# Substitutions in a minibinder against a Burkholderia LprI family protein

The target is a lysozyme inhibitor LprI family protein from Burkholderia, or possibly one domain of it.

Target sequence: MEAVRRCVLDQQLQQIDSAYRSLARKLRQRNPDAAAQLAKSQTGWAGFAGDTCDYVKTTNPQQMIPSDAWLNCWVDFSRARGRILKKWEAQLTQPN

Starting minibinder: DRVERLLRRLRRNRLFRELLREHPDAVRRAIQEVLSGGAEAAEIEEPGFFIRISRVGNFYIITFTYRDEARILFFSESDD

Computed backbone of the complex, before any changes:
């Protein structure tokens, strides 16, 4: 189970990195200040997710193996982040 | 030696290599703090760059910003 969660997290973080870099590249062309703000948002998100998942590992409300709770928490955060990054890129490139 | 093994993996990322070249002491200090076992995370924030290293067991998540770009890297020590 840990090996599966590790692979899923690796895939999710790679997808987030790709989505972030795609959006950031388009923003740099249009509004470099917004691209800088996005970079701060990305590391701020990662810091928040990290602090939250450390809390989840410590309290372990589902009584999992602690490393599994940590990995699962990161997967959940990463899926949500990936969705919002892709949404922002779609909004940036929509005609309207 | 663990510091150098971790750095070797992180050097695969071009932006990290640039950060390491310009701020080698800060990067090494953050890595050493996590590897010493004193903290599950180490964070350095300075003008121009940011780095956070989180560790649970053999897993690492490294988040950094340099030149207004961000990266999130994930790996395990067993991934040689």

All structures and binding effects here are computed rather than measured, and may be mistaken.

## Candidate 1

A70M is expected to reduce affinity. On strand 4 of the binder, Ala70 nestles against target Tyr20, Ala39 and Gln42, and its backbone hydrogen-bonds to Tyr20. Methionine keeps only the Gln42 contact, and nearby binder residues lose their hold on target Leu13, Ala36 and Thr43. The longer side chain probably prevents the strand from seating closely.

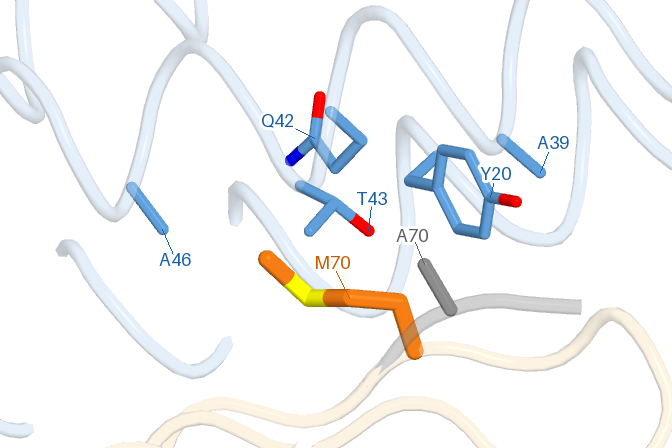
A70M beside target Tyr20, Ala39 and Gln42, with the old side chain gray, the new one orange and target residues blue. The close-ups each come from a single predicted structure, whose polar contacts are dashed; the text goes by what most predictions agree on, which may be fewer bonds.

## Candidate 2

With F59H, predicted affinity is higher. The phenylalanine on binder strand 3 lies against target Glu2, Arg6, Trp70 and Leu71. Histidine preserves all these contacts and adds a hydrogen bond to Glu2, so a compact polar ring seems better suited to this partly charged patch. This design becomes the baseline.

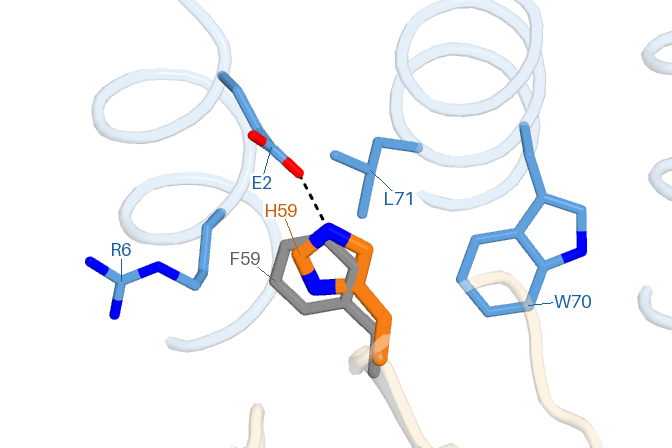
F59H with target Glu2, Arg6, Trp70 and Leu71.

## Candidate 3

T63W + D68I + I72N scores below the baseline. Binder Trp63 reaches into the hydrophobic surface around target Leu13, Ile16, Trp45 and Trp74, while Asn72 gives up isoleucine's contacts for polar interactions with Leu13 and Asp17. In the binder's loop, Ile68 meets target Arg28 and forms a backbone hydrogen bond to Tyr20, but binder Ala70 loses its own bond to that tyrosine. The new contacts may not repay the disturbance of strand 4.

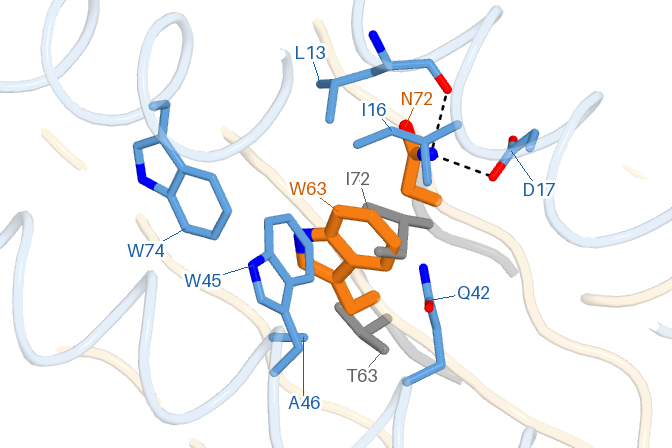
T63W and I72N with target Leu13, Ile16, Asp17, Trp45 and Trp74.

## Candidate 4

F50Y + R52Y + R71E comes out far behind in the prediction, and the complex cannot be modelled reliably. In the baseline, binder Phe50 rests on target Thr43, Arg52 forms a salt bridge with target Asp51, and Arg71 lies beside target Arg21. Tyrosine cannot replace that salt bridge, a plausible cost, although the three substitutions cannot be separated.

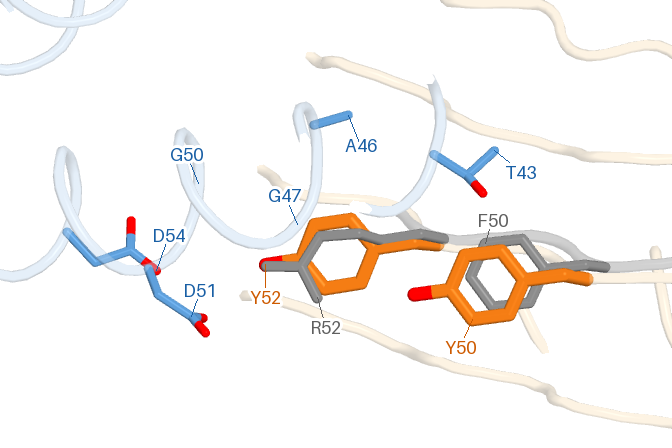
R52Y and F50Y near target Thr43, Gly47 and Asp51.

## Candidate 5

I61Y + T65E + A70L is predicted to bind much more weakly, with no dependable binding geometry. Binder Ile61 ordinarily fits among target Leu13, Trp70 and Trp74, and Thr65 grazes target Thr43. Tyrosine at 61 and leucine at 70 both add bulk where the fit is already close, so crowding is a reasonable suspicion.

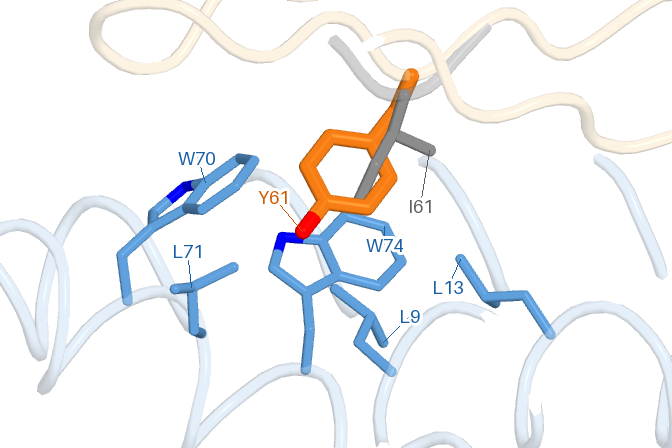
I61Y, overlaid on the earlier design's pose, with target Leu13, Trp70 and Trp74.

## Candidate 6

For R52Q + D68I + A70W, predicted affinity is far lower, and the binder's placement is uncertain. Glutamine removes the charge that pairs with target Asp51, and isoleucine replaces a loop aspartate touching target Ala36. Tryptophan must also fit where an alanine sat against target Tyr20. Any of these could contribute.

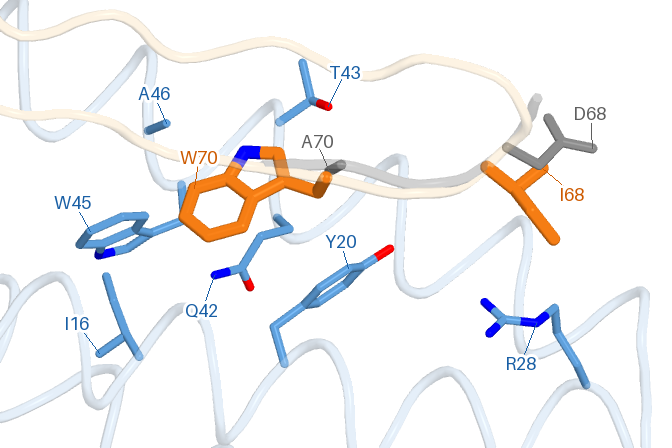
A70W and D68I near target Tyr20, Arg28 and Gln42.

## Candidate 7

V56A + H59N + I61V is expected to enhance affinity. Each side chain shrinks, yet all still touch target Trp70. Binder Ala56 loses target Ser67, Asn59 lets go of Leu71 but still hydrogen-bonds to Glu2, and Val61 retains Leu13 and Trp74. Binder Asp79 also gains a salt bridge with target Arg6. Smaller residues may let the sheet settle more comfortably, and all three pass into the baseline.

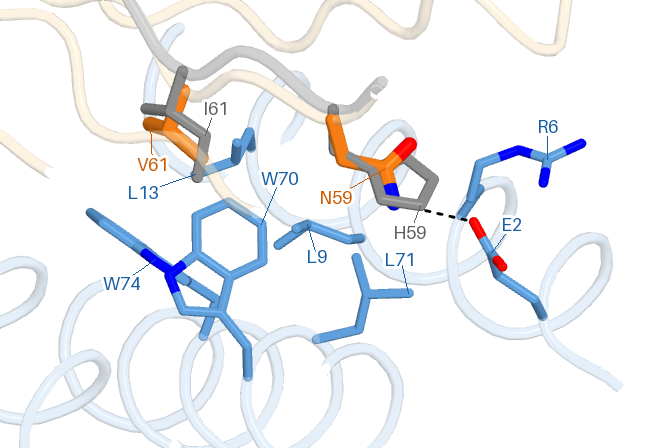
H59N and I61V with target Glu2, Arg6, Leu13, Trp70 and Trp74.

## Candidate 8

N59H + Y60M + A70L scores far below the baseline. Binder His59 regains target Leu71, and position 60 only brushes target Trp70 both before and after. Leu70 loses the backbone hydrogen bond to target Tyr20 and the contact with Ala39, touching Thr43 instead. Binder Asp68 also leaves target Ala36. The resemblance to A70M points to bulk at 70, without isolating it.

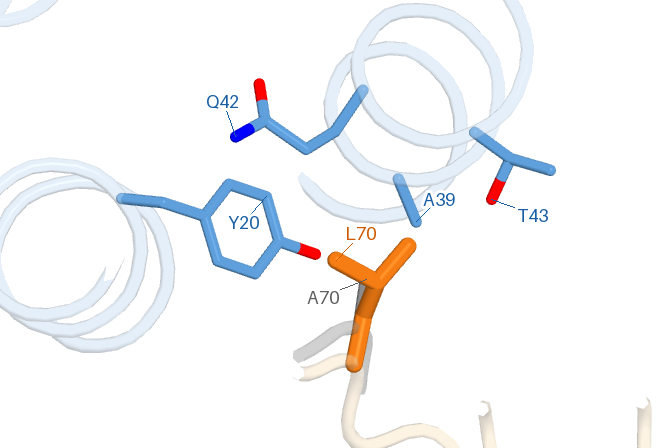
A70L with target Tyr20, Ala39, Gln42 and Thr43.

## Candidate 9

N59W + R71K + D79W is expected to reduce affinity sharply. Binder Trp59 keeps a hydrogen bond to target Glu2 and extends to Leu71, while Lys71 gains a salt bridge with target Asp17. However, Trp79 merely leans on target Arg6, where aspartate formed a salt bridge, and binder Val61 loses target Leu13. The large rings may be displacing this end of the sheet.

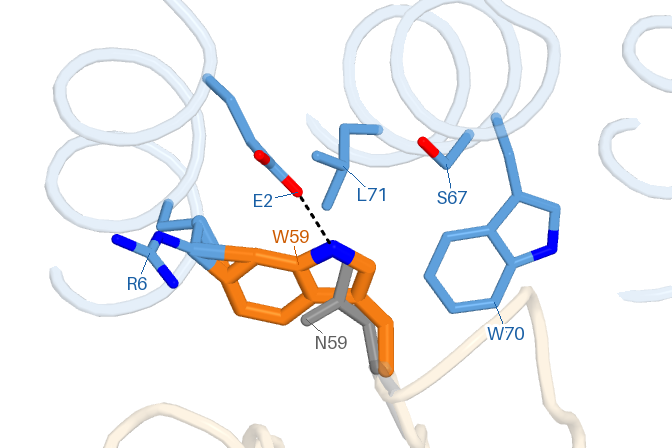
N59W with target Glu2, Arg6, Trp70 and Leu71.

## Candidate 10

I72R alone is predicted to bind far more weakly, and no trustworthy arrangement of the complex emerges. Binder Ile72, on strand 4, sits against target Leu13, Gln42 and Trp45. Placing a long, charged side chain in this largely hydrophobic site is probably costly, even with target Asp17 nearby.

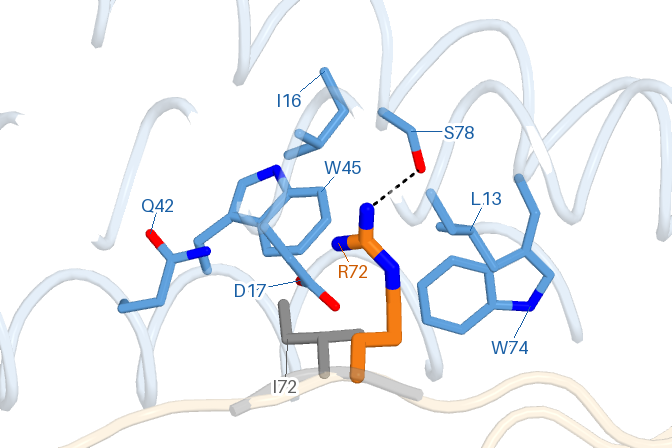
I72R with target Leu13, Asp17, Gln42 and Trp45.

## Candidate 11

N59Y comes out behind in the prediction. Tyrosine keeps the hydrogen bond to target Glu2 and adds contact with Leu71. Elsewhere, binder Ser78 gains a hydrogen bond to target Arg6, and Ala56 loses target Lys57. The contacts do not clearly explain the decline, though the position may prefer a smaller polar residue.

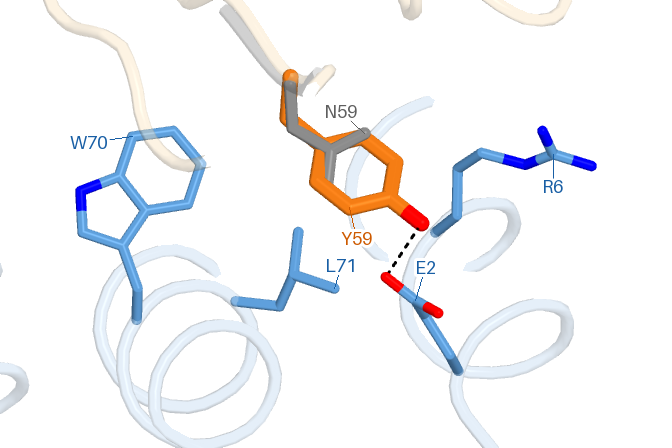
N59Y with target Glu2, Arg6, Trp70 and Leu71.

## Candidate 12

V27I + E40S + S54D scores above the baseline. Binder Glu40, in a loop, pairs with target Lys57 but lies close to the like-charged target Asp54. Serine gives up the salt bridge and turns that likely repulsion into a hydrogen bond. On strand 2, the binder's own new Asp54 rests against target Trp74, which serine only skimmed, while helical position 27 stays clear of the target. Relief of repulsion may account for the gain, and the set is carried forward.

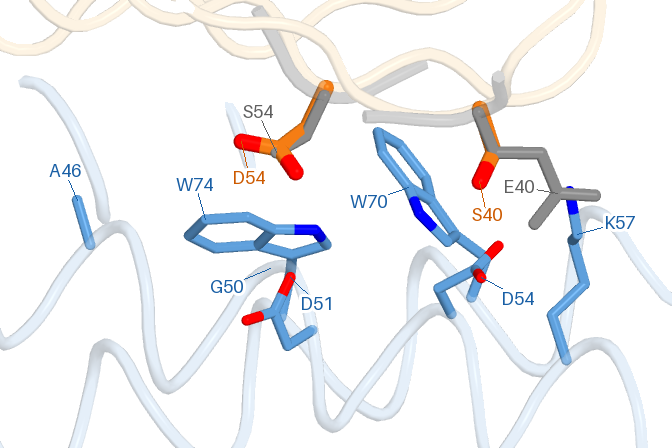
S54D and E40S with target Asp54, Lys57 and Trp74.

## Candidate 13

E4D + D25E + S78N leaves predicted affinity essentially unchanged. The first two substitutions conserve charge on binder helices, at positions with no stable target contact. Loop residue Asn78 hydrogen-bonds to target Glu2, whereas serine lightly touched Arg6. Such a peripheral bond may offer little over bonding to water. The baseline stands.

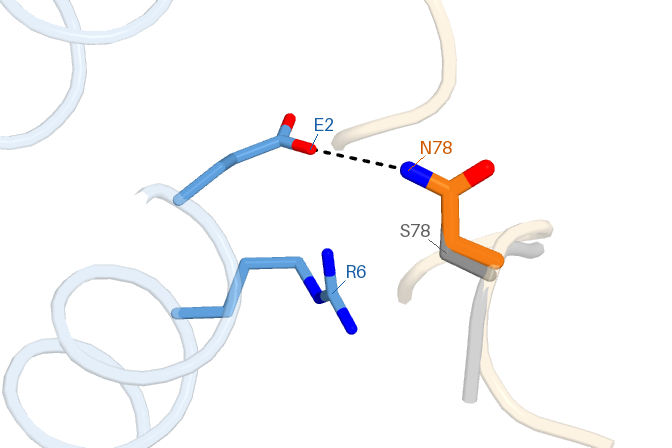
S78N with target Glu2 and Arg6.

## Candidate 14

With V34M + D68G + S78N, predicted affinity is much lower, and the model finds no convincing way to dock the binder. Binder position 34 has no lasting target contact in the baseline, and S78N was tolerated in the previous candidate. Suspicion therefore falls on glycine at 68, which removes the side chain beside target Ala36 and could loosen the loop leading into strand 4.

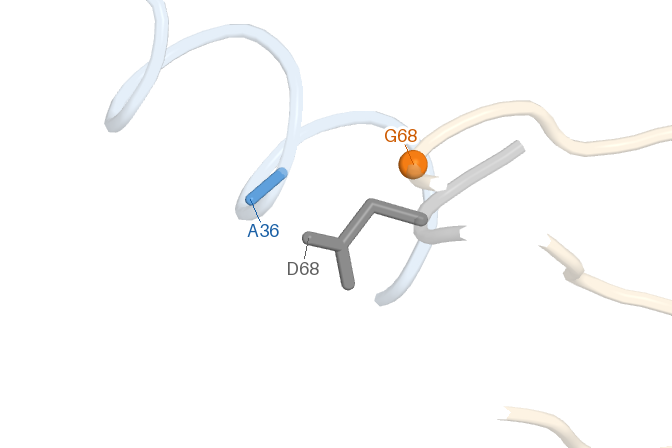
D68G, superimposed on the earlier design's pose, beside target Ala36.

## Candidate 15

N59D is predicted to bind more weakly. Aspartate forms a salt bridge with target Arg6 but loses asparagine's hydrogen bond to Glu2. Binder Asp79 meanwhile loses its own bridge to Arg6, and Phe74 slips away from target Leu13. The new charge appears to replace an existing ion pair while bringing an acid close to target Glu2.

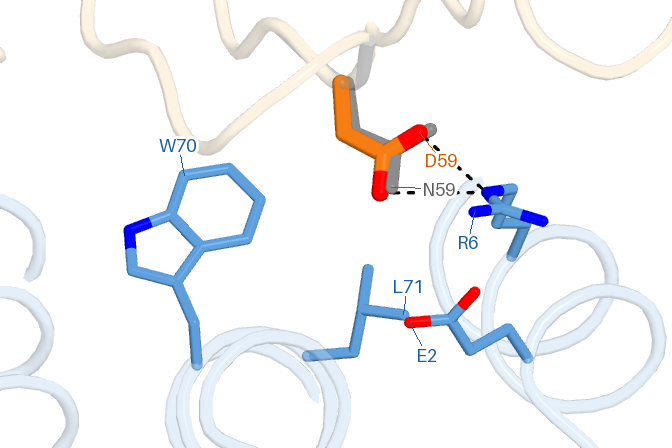
N59D with target Glu2, Arg6 and Trp70.

## Candidate 16

V34M + T63A + I72V comes out ahead in the prediction. Binder Met34 stays off the interface, and Ala63 only skirts target Thr43 and Ala46, which threonine contacted more fully. Val72 keeps target Leu13 and Trp45 and gains Ala46, but loses Gln42 and a backbone hydrogen bond to Asp17. Binder Arg71 now forms a salt bridge with Asp17. Trimming these neighboring strands may allow a closer fit, and the candidate becomes the baseline.

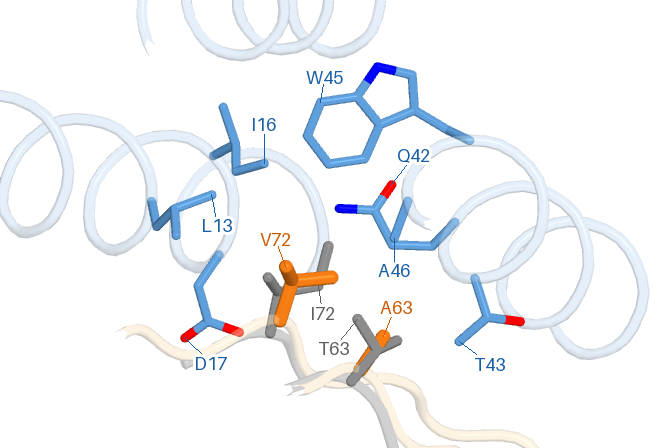
I72V and T63A with target Leu13, Asp17, Thr43, Trp45 and Ala46.

## Candidate 17

A70N is expected to reduce affinity greatly. Asparagine keeps alanine's contacts, including the backbone bond to target Tyr20, and both it and binder Thr65 gain hydrogen bonds to target Thr43. The salt bridge from binder Arg71 to target Asp17 disappears. These changes hardly explain so large a drop, but the result fits a site with little room beyond a methyl group.

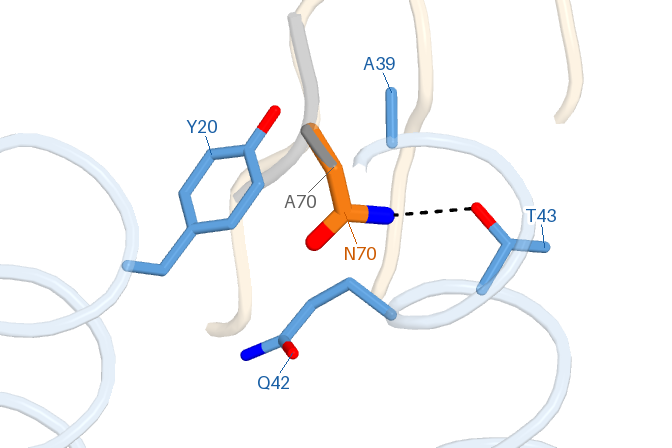
A70N with target Tyr20, Ala39, Gln42 and Thr43.

## The best design and what the target favors

Candidate 16 is the best overall, with a confidently modelled interface and predicted affinity far above that of the starting design. It carries V27I + V34M + E40S + S54D + V56A + F59N + I61V + T63A + I72V.

Final sequence: DRVERLLRRLRRNRLFRELLREHPDAIRRAIQEMLSGGASAAEIEEPGFFIRIDRAGNNYVIAFTYRDEARVLFFSESDD

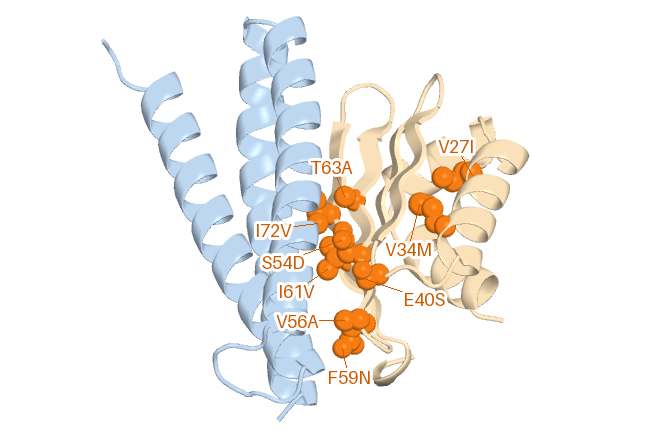
The whole final complex, with the target pale blue, the binder pale orange and side chains that differ from the start as orange spheres.

The predictions favor a sheet of compact side chains laid against the target's helices. Binder position 70 is best left as alanine, with its backbone bonded to target Tyr20, since every candidate with a larger residue there falls behind. Modest aliphatic residues suit position 61, against target Leu13, Trp70 and Trp74, and position 72, against Leu13, Trp45 and Ala46. Valine at both, like alanine at 56 and 63, is supported only in combination. Binder Phe50 and Phe74, never varied alone, cover target Thr43 and the patch around Leu9 and Leu71, respectively.

At binder position 59, the predictions prefer a small, neutral, polar residue, although its hydrogen bond to target Glu2 is not evident in the final model. Around this core, binder Arg52, Arg71 and Asp79 pair with target Asp51, Asp17 and Arg6, respectively. Binder Ser40 hydrogen-bonds to target Asp54, and binder Asp68 lies against target Ala36.

The changes to avoid are added bulk at binder position 70, arginine at 72, tyrosine or aspartate at 59 and, less certainly, glycine at 68. Extra contacts alone are a poor guide, because several candidates gain them and still fall in predicted affinity.